# Mutating an antibody Fv against an Aspergillus crystallin-domain protein

Target, a beta/gamma crystallin 'Greek key' domain-containing protein from Aspergillus: MYTFRALSLLSTLLLVGLSGASTTTIGIETEEGSRSVQVPLNECHQLGEFEVYGVFISKTCRLFTGVGCTGRTTLLQAGQHSSSEAVYIDSLFCYP

Starting Fv, with VH and VL each numbered sequentially: VH: QITLKESGPTLVKPTQTLTLTCTVSGFSLTDRSVHWIRQPPGKALEWLGVIKKSGSTYYNAAFMSRLTITKDNSKNQVVLTMNNMDPVDTATYYCARRSYGSYSFDYWGQGTLVTVSS VL: DIQMTQSPSSLSASVGDRVTITCKASQDIQKYLAWYQQKPGKAPKLLIYDASSRATGVPDRFSGSGYGTDFTFTISSLQPEDIATYFCQQAYNSRSTFGQGTKLEIK

Computed backbone of the complex, before any changes:
Amino acid sequence: MYTFRALSLLSTLLLVGLSGASTTTIGIETEEGSRSVQVPLNECHQLGEFEVYGVFISKTCRLFTGVGCTGRTTLLQAGQHSSSEAVYIDSLFCYP
Amino acid sequence: QITLKESGPTLVKPTQTLTLTCTVSGFSLTDRSVHWIRQPPGKALEWLGVIKKSGSTYYNAAFMSRLTITKDNSKNQVVLTMNNMDPVDTATYYCARRSYGSYSFDYWGQGTLVTVSS
Amino acid sequence: DIQMTQSPSSLSASVGDRVTITCKASQDIQKYLAWYQQKPGKAPKLLIYDASSRATGVPDRFSGSGYGTDFTFTISSLQPEDIATYFCQQAYNSRSTFGQGTKLEIK
């Protein structure tokens, strides 16, 4: 798995109410700009992103280079994380 | 004004290599990625690949063994090379640019029809 | 890859009719769906992004809706210049995939 360092993402990312939620919102920064996605908690989620420069997560998540939560992995705590080099994220698993 | 324009041969024989050039204007290749997309006659669009502002490339797995995308930032040119052409590769080939913050494509070239026949 | 299934494959309608086209994704893509118009011999033109947002300069008669896997594109009052093929694209991840399109003809 690639290395991430904490950096600020664009301020336009919003955390939606997370209390009692079965999903978490992940902010993703790529070369094409920023967007957000909802990811279910406690299960493997397919993402298929090839060029990630930053993520914003509000839960602990494990990122994977392969489909179905396989391949190399990186565990990230809640917060903003960034990389100077593109990172491949094919799947992820986020914990409550 | 943002424009993209494809140029290159319109007829290619089977097994030959196709080379297409996309000339861009109104933006810098150091700032934006450029994508290649093709459309076989009467069929769905197929994304072929991208060359990023950094020069890194990513290809559709179905084409990656015979596809190369390169660019020259100073000439505003992106070049598609596809080896071992077959009649099933007959299509209109487009270069396109994504909207900032989206994976949709807001600017497209006119496209060039490439026919592969013996 | 995320497959996009579009229906119908073709349709005919009269000027002034309401036209509806659907697109289904093989997995949840949330709001990240785009709609394009392609006139014969021309490049695609982006009409709708993020399921329901109109691109700049797109007339109000074009609209989109949906979230998750099921999406709808509507022309509220068909005009003669709307003869085209319309297709969807998932914009959920960077591996762009497209529906096969709906050919729209005017009676």

All structures and outcomes here are computed rather than measured, so real binding may differ.

## Design 1: VH S33T/VL Y92F

True or false: VH S33T/VL Y92F would cost the starting Fv some binding.

Prediction: True, much binding is lost. Originally, VH S33 in CDR-H1 hydrogen-bonds to target E32, while VL Y92 in CDR-L3 rests against target V37 and bonds to H45 and R35. The mutant cannot be placed reliably, so contacts cannot show which mutation is responsible. The starting Fv remains the running best.

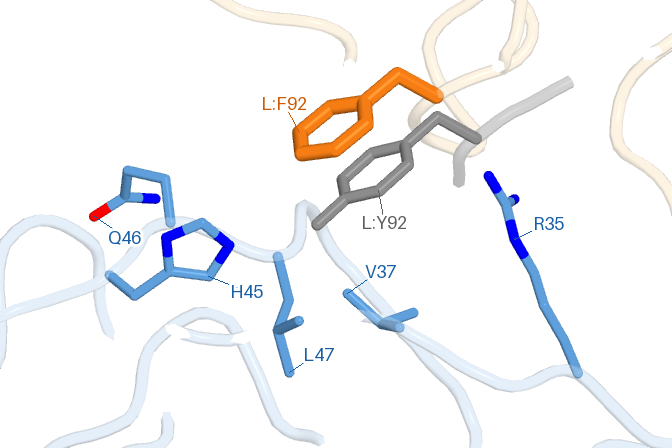
VL Y92F near target R35, V37 and H45, with the old side chain gray, the new one orange and target residues blue. Throughout, dashed lines are the polar contacts of just the one model drawn; the text follows the consensus of the predictions, so the two can differ.

## Design 2: VH Y103A/VL R95L

Is VH Y103A/VL R95L an improvement or a regression over the running best?

Prediction: A regression. VH Y103 in CDR-H3 lies against target R35 and bonds to E49, whereas alanine only grazes R35. In CDR-L3, leucine loses the contact VL R95 made with target F50. VH Y100 also leaves target E32 and G33. Lost packing is a likely cause, though neither mutation is isolated.

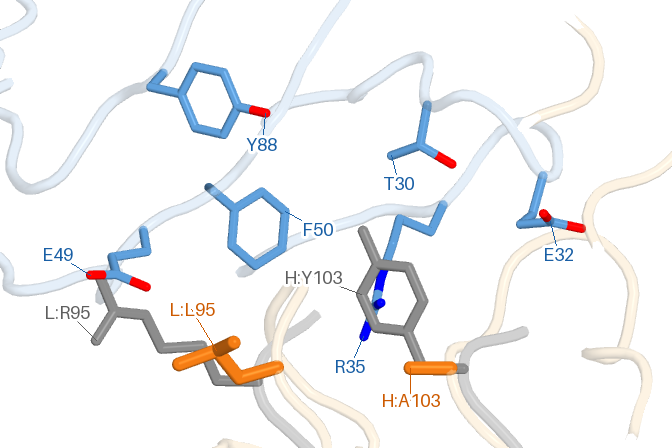
VH Y103A/VL R95L with target R35, E49 and F50.

## Design 3: VL R95N

Is VL R95N something I'd regret ordering?

Prediction: Probably; binding gets worse. Asparagine trades contact with target F50 for a hydrogen bond to E49. Both replacements tried here shorten the side chain and remove a positive charge beside an acidic patch, suggesting that arginine's reach or charge matters.

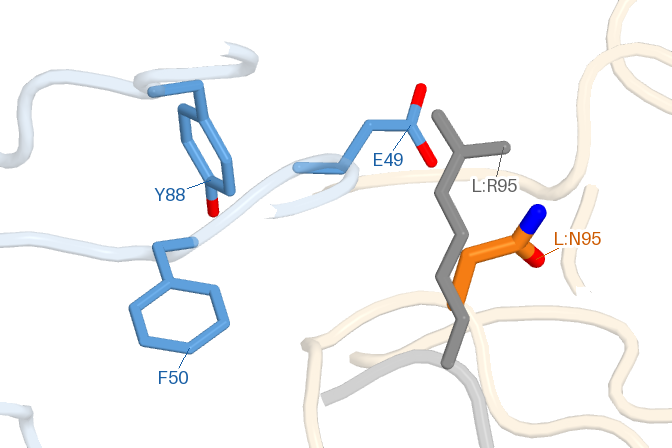
VL R95N with target E49, F50 and Y88.

## Design 4: VH S99D

Could you advise me whether VH S99D weakens or strengthens the binder's grip?

Prediction: It strengthens it, and the mutation is carried forward. This CDR-H3 position only brushes target E32 before and after, so direct contact does not explain the gain. Aspartate may instead adjust the loop: VH G101 gains a backbone bond to target R35, and VH Y103 switches its hydrogen bond from target E49 to T30.

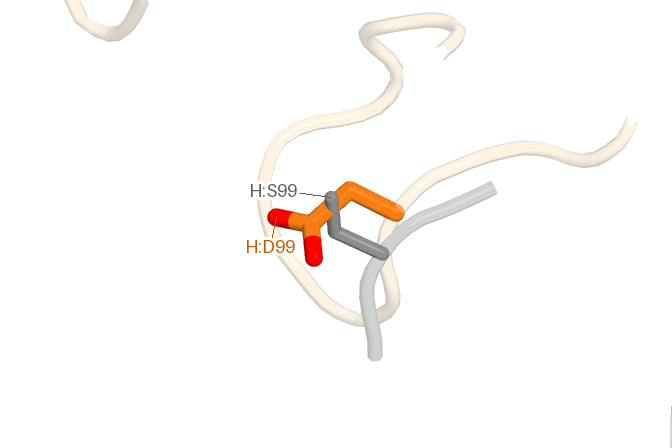
VH S99D, with no target residue close enough to be drawn.

## Design 5: VH R98N/VL Y92R

Can you tell me whether VH R98N/VL Y92R improves or worsens binding?

Prediction: It worsens it greatly. In the running best, VH R98 in CDR-H3 forms a salt bridge with target E32, and VL Y92 covers target V37 and L47. No dependable complex emerges for the mutant. Removing the charge pair could hurt, as could placing arginine on a hydrophobic patch near target R35.

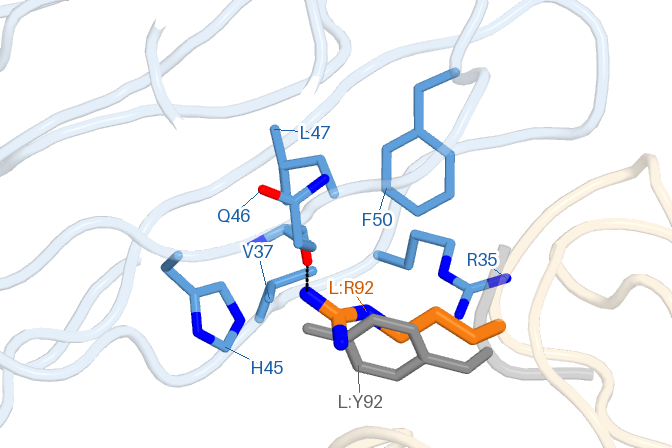
VL Y92R with target R35, V37, H45 and L47.

## Design 6: VH G101Q/VL Y92T

True or false: VH G101Q/VL Y92T would cost the binder some binding.

Prediction: True, and the loss is large. Both positions keep their backbone bonds to target R35. However, glutamine loses the bond between VH G101 in CDR-H3 and the target E32 backbone, and threonine gives up tyrosine's contacts with target V37, H45 and L47. Either loss could contribute.

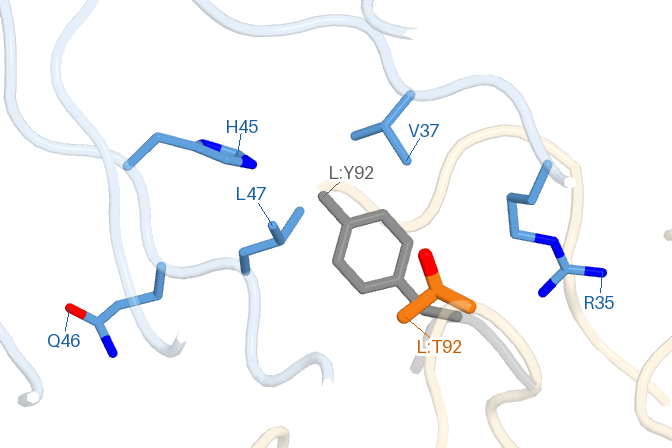
VL Y92T with target R35, V37, H45 and L47.

## Design 7: VH V50N/VL Q30E

In terms of binding, is VH V50N/VL Q30E an improvement or a regression?

Prediction: An improvement, and both mutations join the running best. VH N50 in CDR-H2 just reaches target E32, where valine made no lasting contact. VL E30 in CDR-L1 keeps glutamine's contacts with target V37 and Q38 but drops its bond to the S36 backbone. Elsewhere, VH S54 gains hydrogen bonds to target E31. This design alone cannot divide the credit.

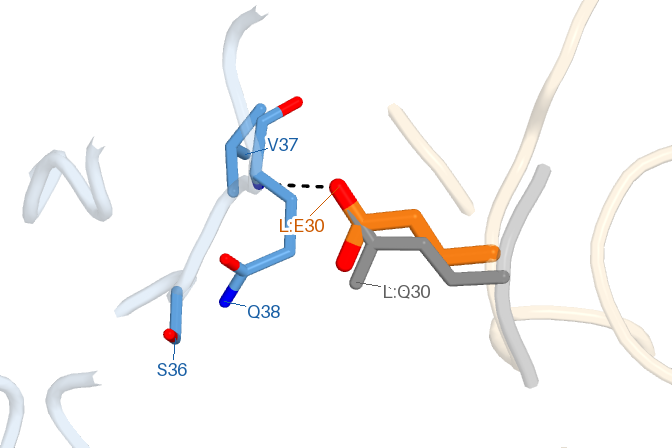
VL Q30E with target S36, V37 and Q38.

## Design 8: VH S102W/VL N93W

Would I regret ordering VH S102W/VL N93W?

Prediction: Probably; binding gets far worse. VH S102 in CDR-H3 only skims target R35, while tryptophan spreads over E32, G33 and R35. In CDR-L3, VL W93 keeps the bond to the target L47 backbone but shifts from E49 and F50 toward Q46. The added bulk may displace neighbours, since VH Y100 and VH G101 both lose contacts.

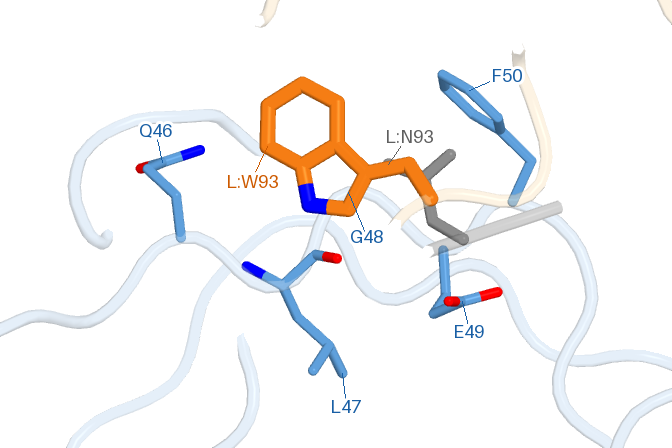
VL N93W with target Q46 through F50.

## Design 9: VH Y58P/Y103D

Does VH Y58P/Y103D weaken or strengthen the grip on the target?

Prediction: It weakens it sharply. In the running best, VH Y58 in CDR-H2 contacts target E49 and E51, and VH Y103 contacts target T30, E32, G33 and R35. The mutant's placement is uncertain. Plausibly, losing both rings removes packing, while proline strains the backbone and aspartate repels target E32.

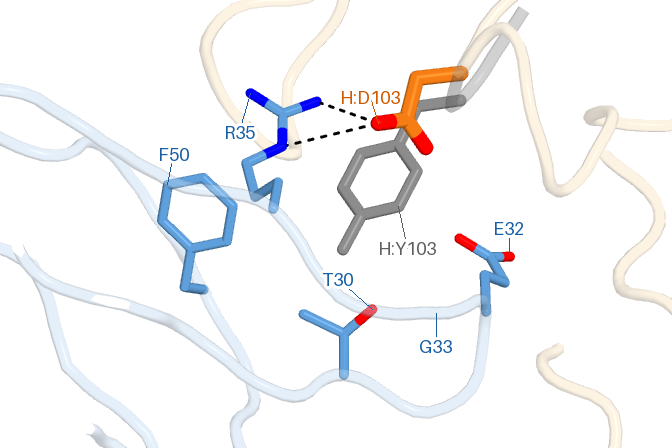
VH Y103D with target T30, E32, G33 and R35.

## Design 10: VL E30Q

Can you tell me whether VL E30Q improves or worsens binding?

Prediction: It worsens it, so glutamate stays. This reversal isolates one mutation from design 7 and supports a contribution from VL E30. Both residues touch target V37 and bond to the Q38 backbone, but glutamine packs less against Q38, and VL Q27 loses its bond to target Q46. These modest differences leave the reason unclear.

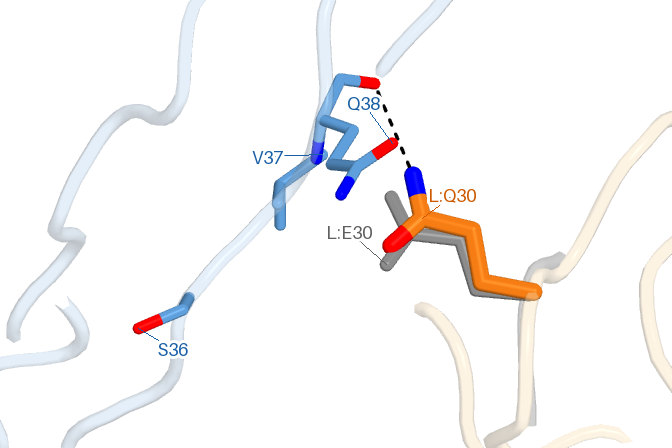
VL E30Q with target S36, V37 and Q38.

## Design 11: VH S102G

True or false: VH S102G would cost the binder some binding.

Prediction: True, a great deal is lost. Serine only grazes target R35, and glycine only grazes E32. Farther away, VH K52 loses its salt bridge to target E51, and VH Y58 its bond to target E49. Serine may support a CDR-H3 shape that positions the rest of the interface.

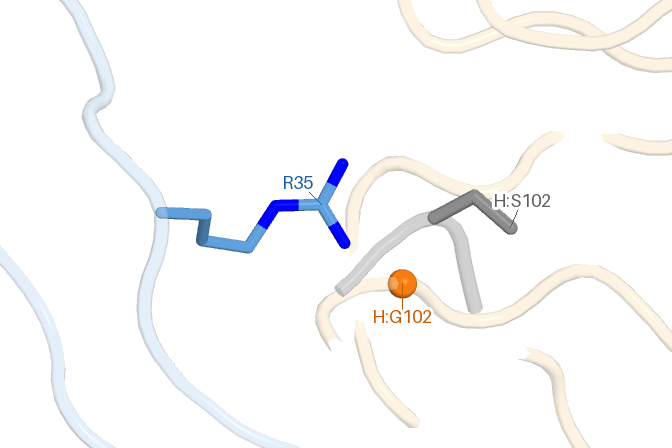
VH S102G with target R35.

## Design 12: VH K53R/VL S94R

Is VH K53R/VL S94R an improvement or a regression over the running best?

Prediction: A large regression. VH R53 in CDR-H2 gains a backbone bond to target E31, which lysine only brushed. In CDR-L3, VL S94 bonds to the backbones of target E49 and E51, whereas arginine keeps only the contact with F50. Those lost bonds may outweigh any charge attraction, although the mutations are not tested separately.

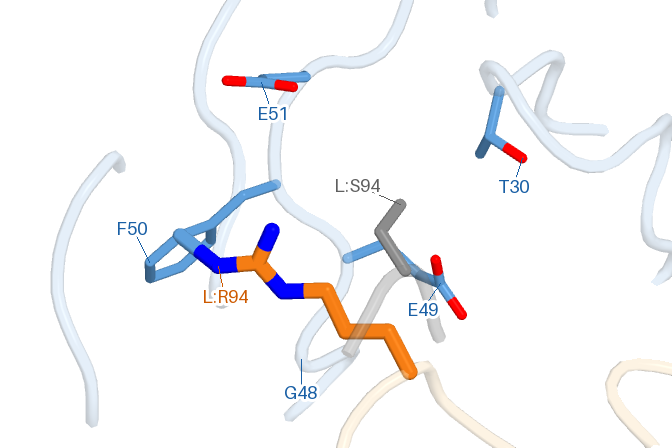
VL S94R with target E49, F50 and E51.

## Design 13: VH K52E/D106A

Is VH K52E/D106A something I'd regret ordering, binding-wise?

Prediction: Probably; binding falls steeply. VH K52 in CDR-H2 forms a salt bridge with target E51, and glutamate puts like charges together instead. The Fv shifts, and VH S33 and VH H35 lose their bonds to target E32. Repulsion is a likely cause. VH position 106 in CDR-H3 makes no stable target contact either way but could act indirectly.

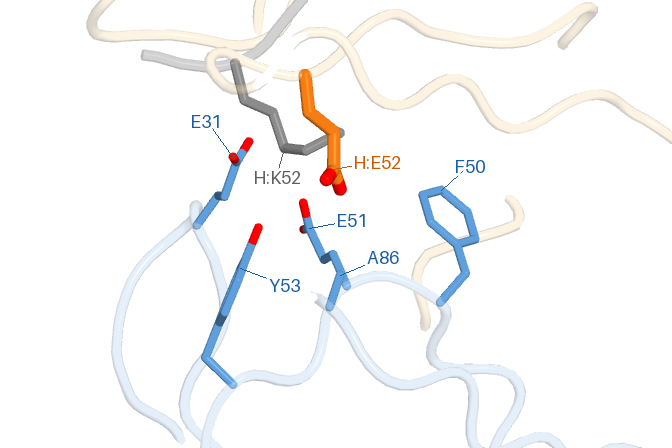
VH K52E with target E31, F50 and E51.

## Design 14: VH K52R/VL Y32F

Could you advise me whether VH K52R/VL Y32F weakens or strengthens the grip?

Prediction: It weakens it greatly. Arginine preserves the salt bridge to target E51. In CDR-L1, VL F32 still lies against target R35 but lacks the hydroxyl that bonded to the S36 backbone. VH Y58 also moves from target E49 to F50. Either the missing hydroxyl or the larger cation could be responsible.

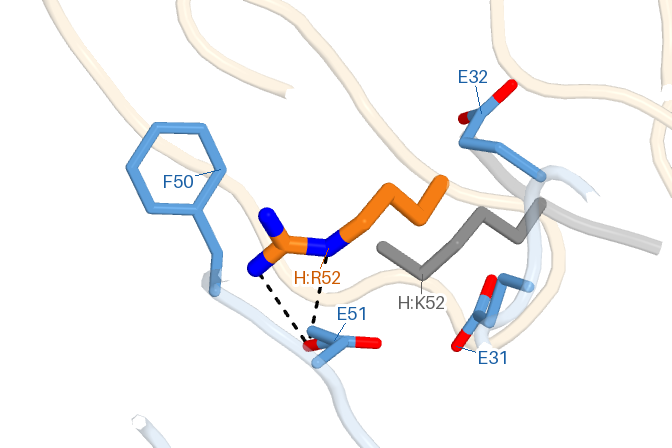
VH K52R with target E31, E32, F50 and E51.

## Design 15: VH S56R/Y58F

Does VH S56R/Y58F improve or worsen binding?

Prediction: It worsens it. In CDR-H2, VH S56 hardly reaches target E31, while arginine rests against E51. VH F58 cannot make tyrosine's hydrogen bond to target E49 and settles against F50. VH R98 also loses its salt bridge to target E32. The new packing apparently does not repay the lost polar contacts.

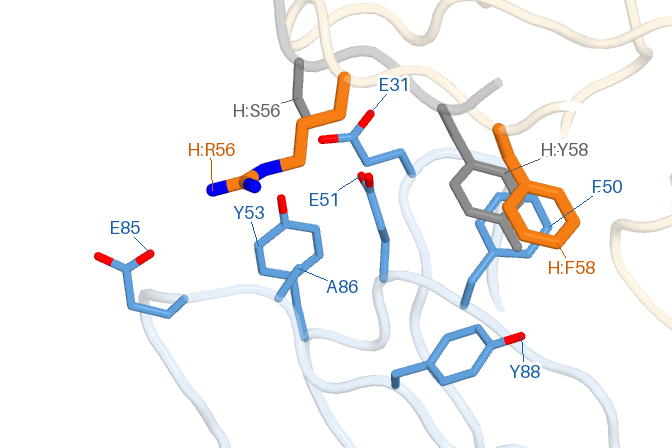
VH S56R/Y58F with target E31, F50, E51 and Y88.

## Design 16: VH G101K/VL A91Y

True or false: VH G101K/VL A91Y would cost the binder some binding.

Prediction: True, binding drops sharply. VH G101 and VL A91, in CDR-L3, both bond to target R35 through their backbones, and the glycine also bonds to target E32. The mutant yields no trustworthy arrangement, but large side chains may prevent the close approach these bonds need.

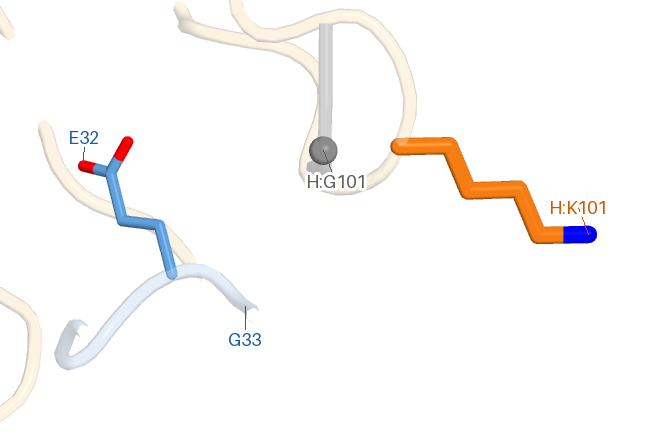
VH G101K with target E32 and G33.

## Design 17: VH S33G/VL Y92F

Is VH S33G/VL Y92F an improvement or a regression over the running best?

Prediction: An improvement, and both mutations are carried forward. Glycine gives up serine's contacts with target E32. Phenylalanine loses the bond to target H45 but keeps the backbone bond to R35 and the packing against V37, L47 and F50. VH K52 and VL S94 gain packing against target E51, which may help. VL Y92F also appears in design 1, so the partner mutation or the intervening changes evidently matter.

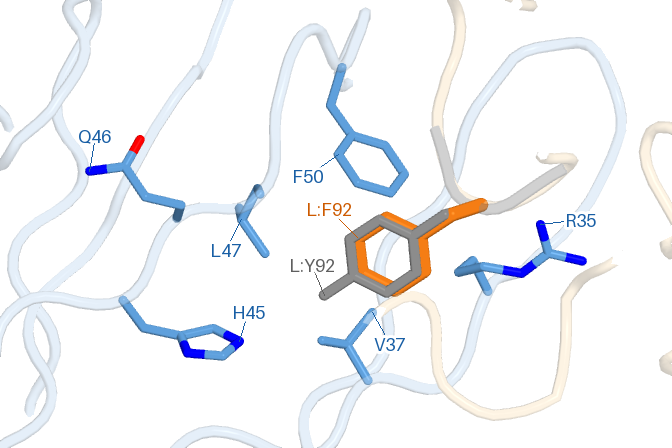
VL Y92F with target V37, H45, L47 and F50.

## Design 18: VH Y103W

Would I regret ordering VH Y103W?

Prediction: Not really; binding is about the same, and the running best keeps tyrosine. Tryptophan adds contact with target S34 and F50 and bonds to the E32 backbone instead of T30 and G33. VH G101 loses its own bond to target E32, so gains and losses may cancel.

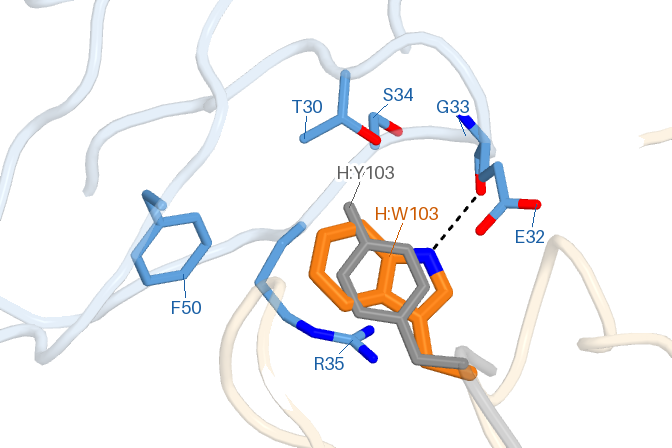
VH Y103W with target T30, E32, S34, R35 and F50.

## The overall best

Design 17 is the overall best, carrying VH S33G/V50N/S99D and VL Q30E/Y92F. It is predicted to bind far better than the starting Fv, with a confidently modelled interface.

Its sequence: VH: QITLKESGPTLVKPTQTLTLTCTVSGFSLTDRGVHWIRQPPGKALEWLGNIKKSGSTYYNAAFMSRLTITKDNSKNQVVLTMNNMDPVDTATYYCARRDYGSYSFDYWGQGTLVTVSS VL: DIQMTQSPSSLSASVGDRVTITCKASQDIEKYLAWYQQKPGKAPKLLIYDASSRATGVPDRFSGSGYGTDFTFTISSLQPEDIATYFCQQAFNSRSTFGQGTKLEIK

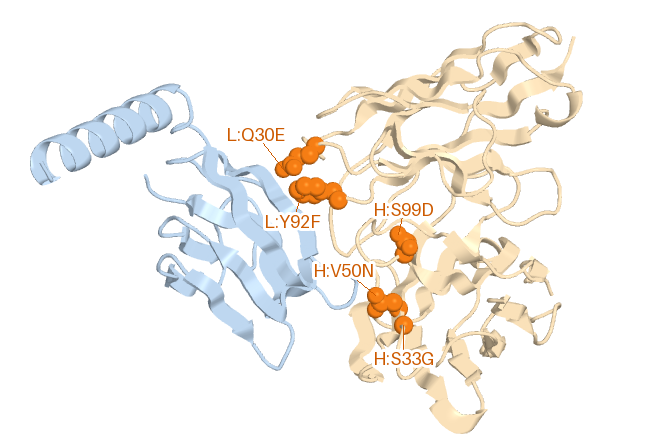
The whole final complex, with the target pale blue, the binder pale orange and side chains that differ from the start as orange spheres.

## What this target wants from a binder

Along target T30 to R35, the predictions favor a close-fitting CDR-H3: arginine at VH 98 to pair with target E32, tyrosine at VH 100, glycine at VH 101, serine at VH 102, and tyrosine or tryptophan at VH 103. Aspartate is favored at VH 99 despite little direct contact.

Around target E49 to E51, they favor well-placed positive charges at VH K52 and VL R95, with hydrogen bonds from VH Y58 and the small VL S94. VL N93 holds the adjacent target L47 backbone. Target V37 and L47 suit an aromatic ring at VL 92, best as phenylalanine alongside VH G33, while VL Y32 and VL E30 engage the backbone of target S36 and Q38.

Designs are predicted to fare worse when they remove these rings, crowd the small residues of CDR-H3 and CDR-L3, or put an acid at VH 52 or 103. Although the site is acidic, no design that introduces arginine or lysine improves predicted binding. Many of these preferences rest on paired mutations, so they are less certain for any single position.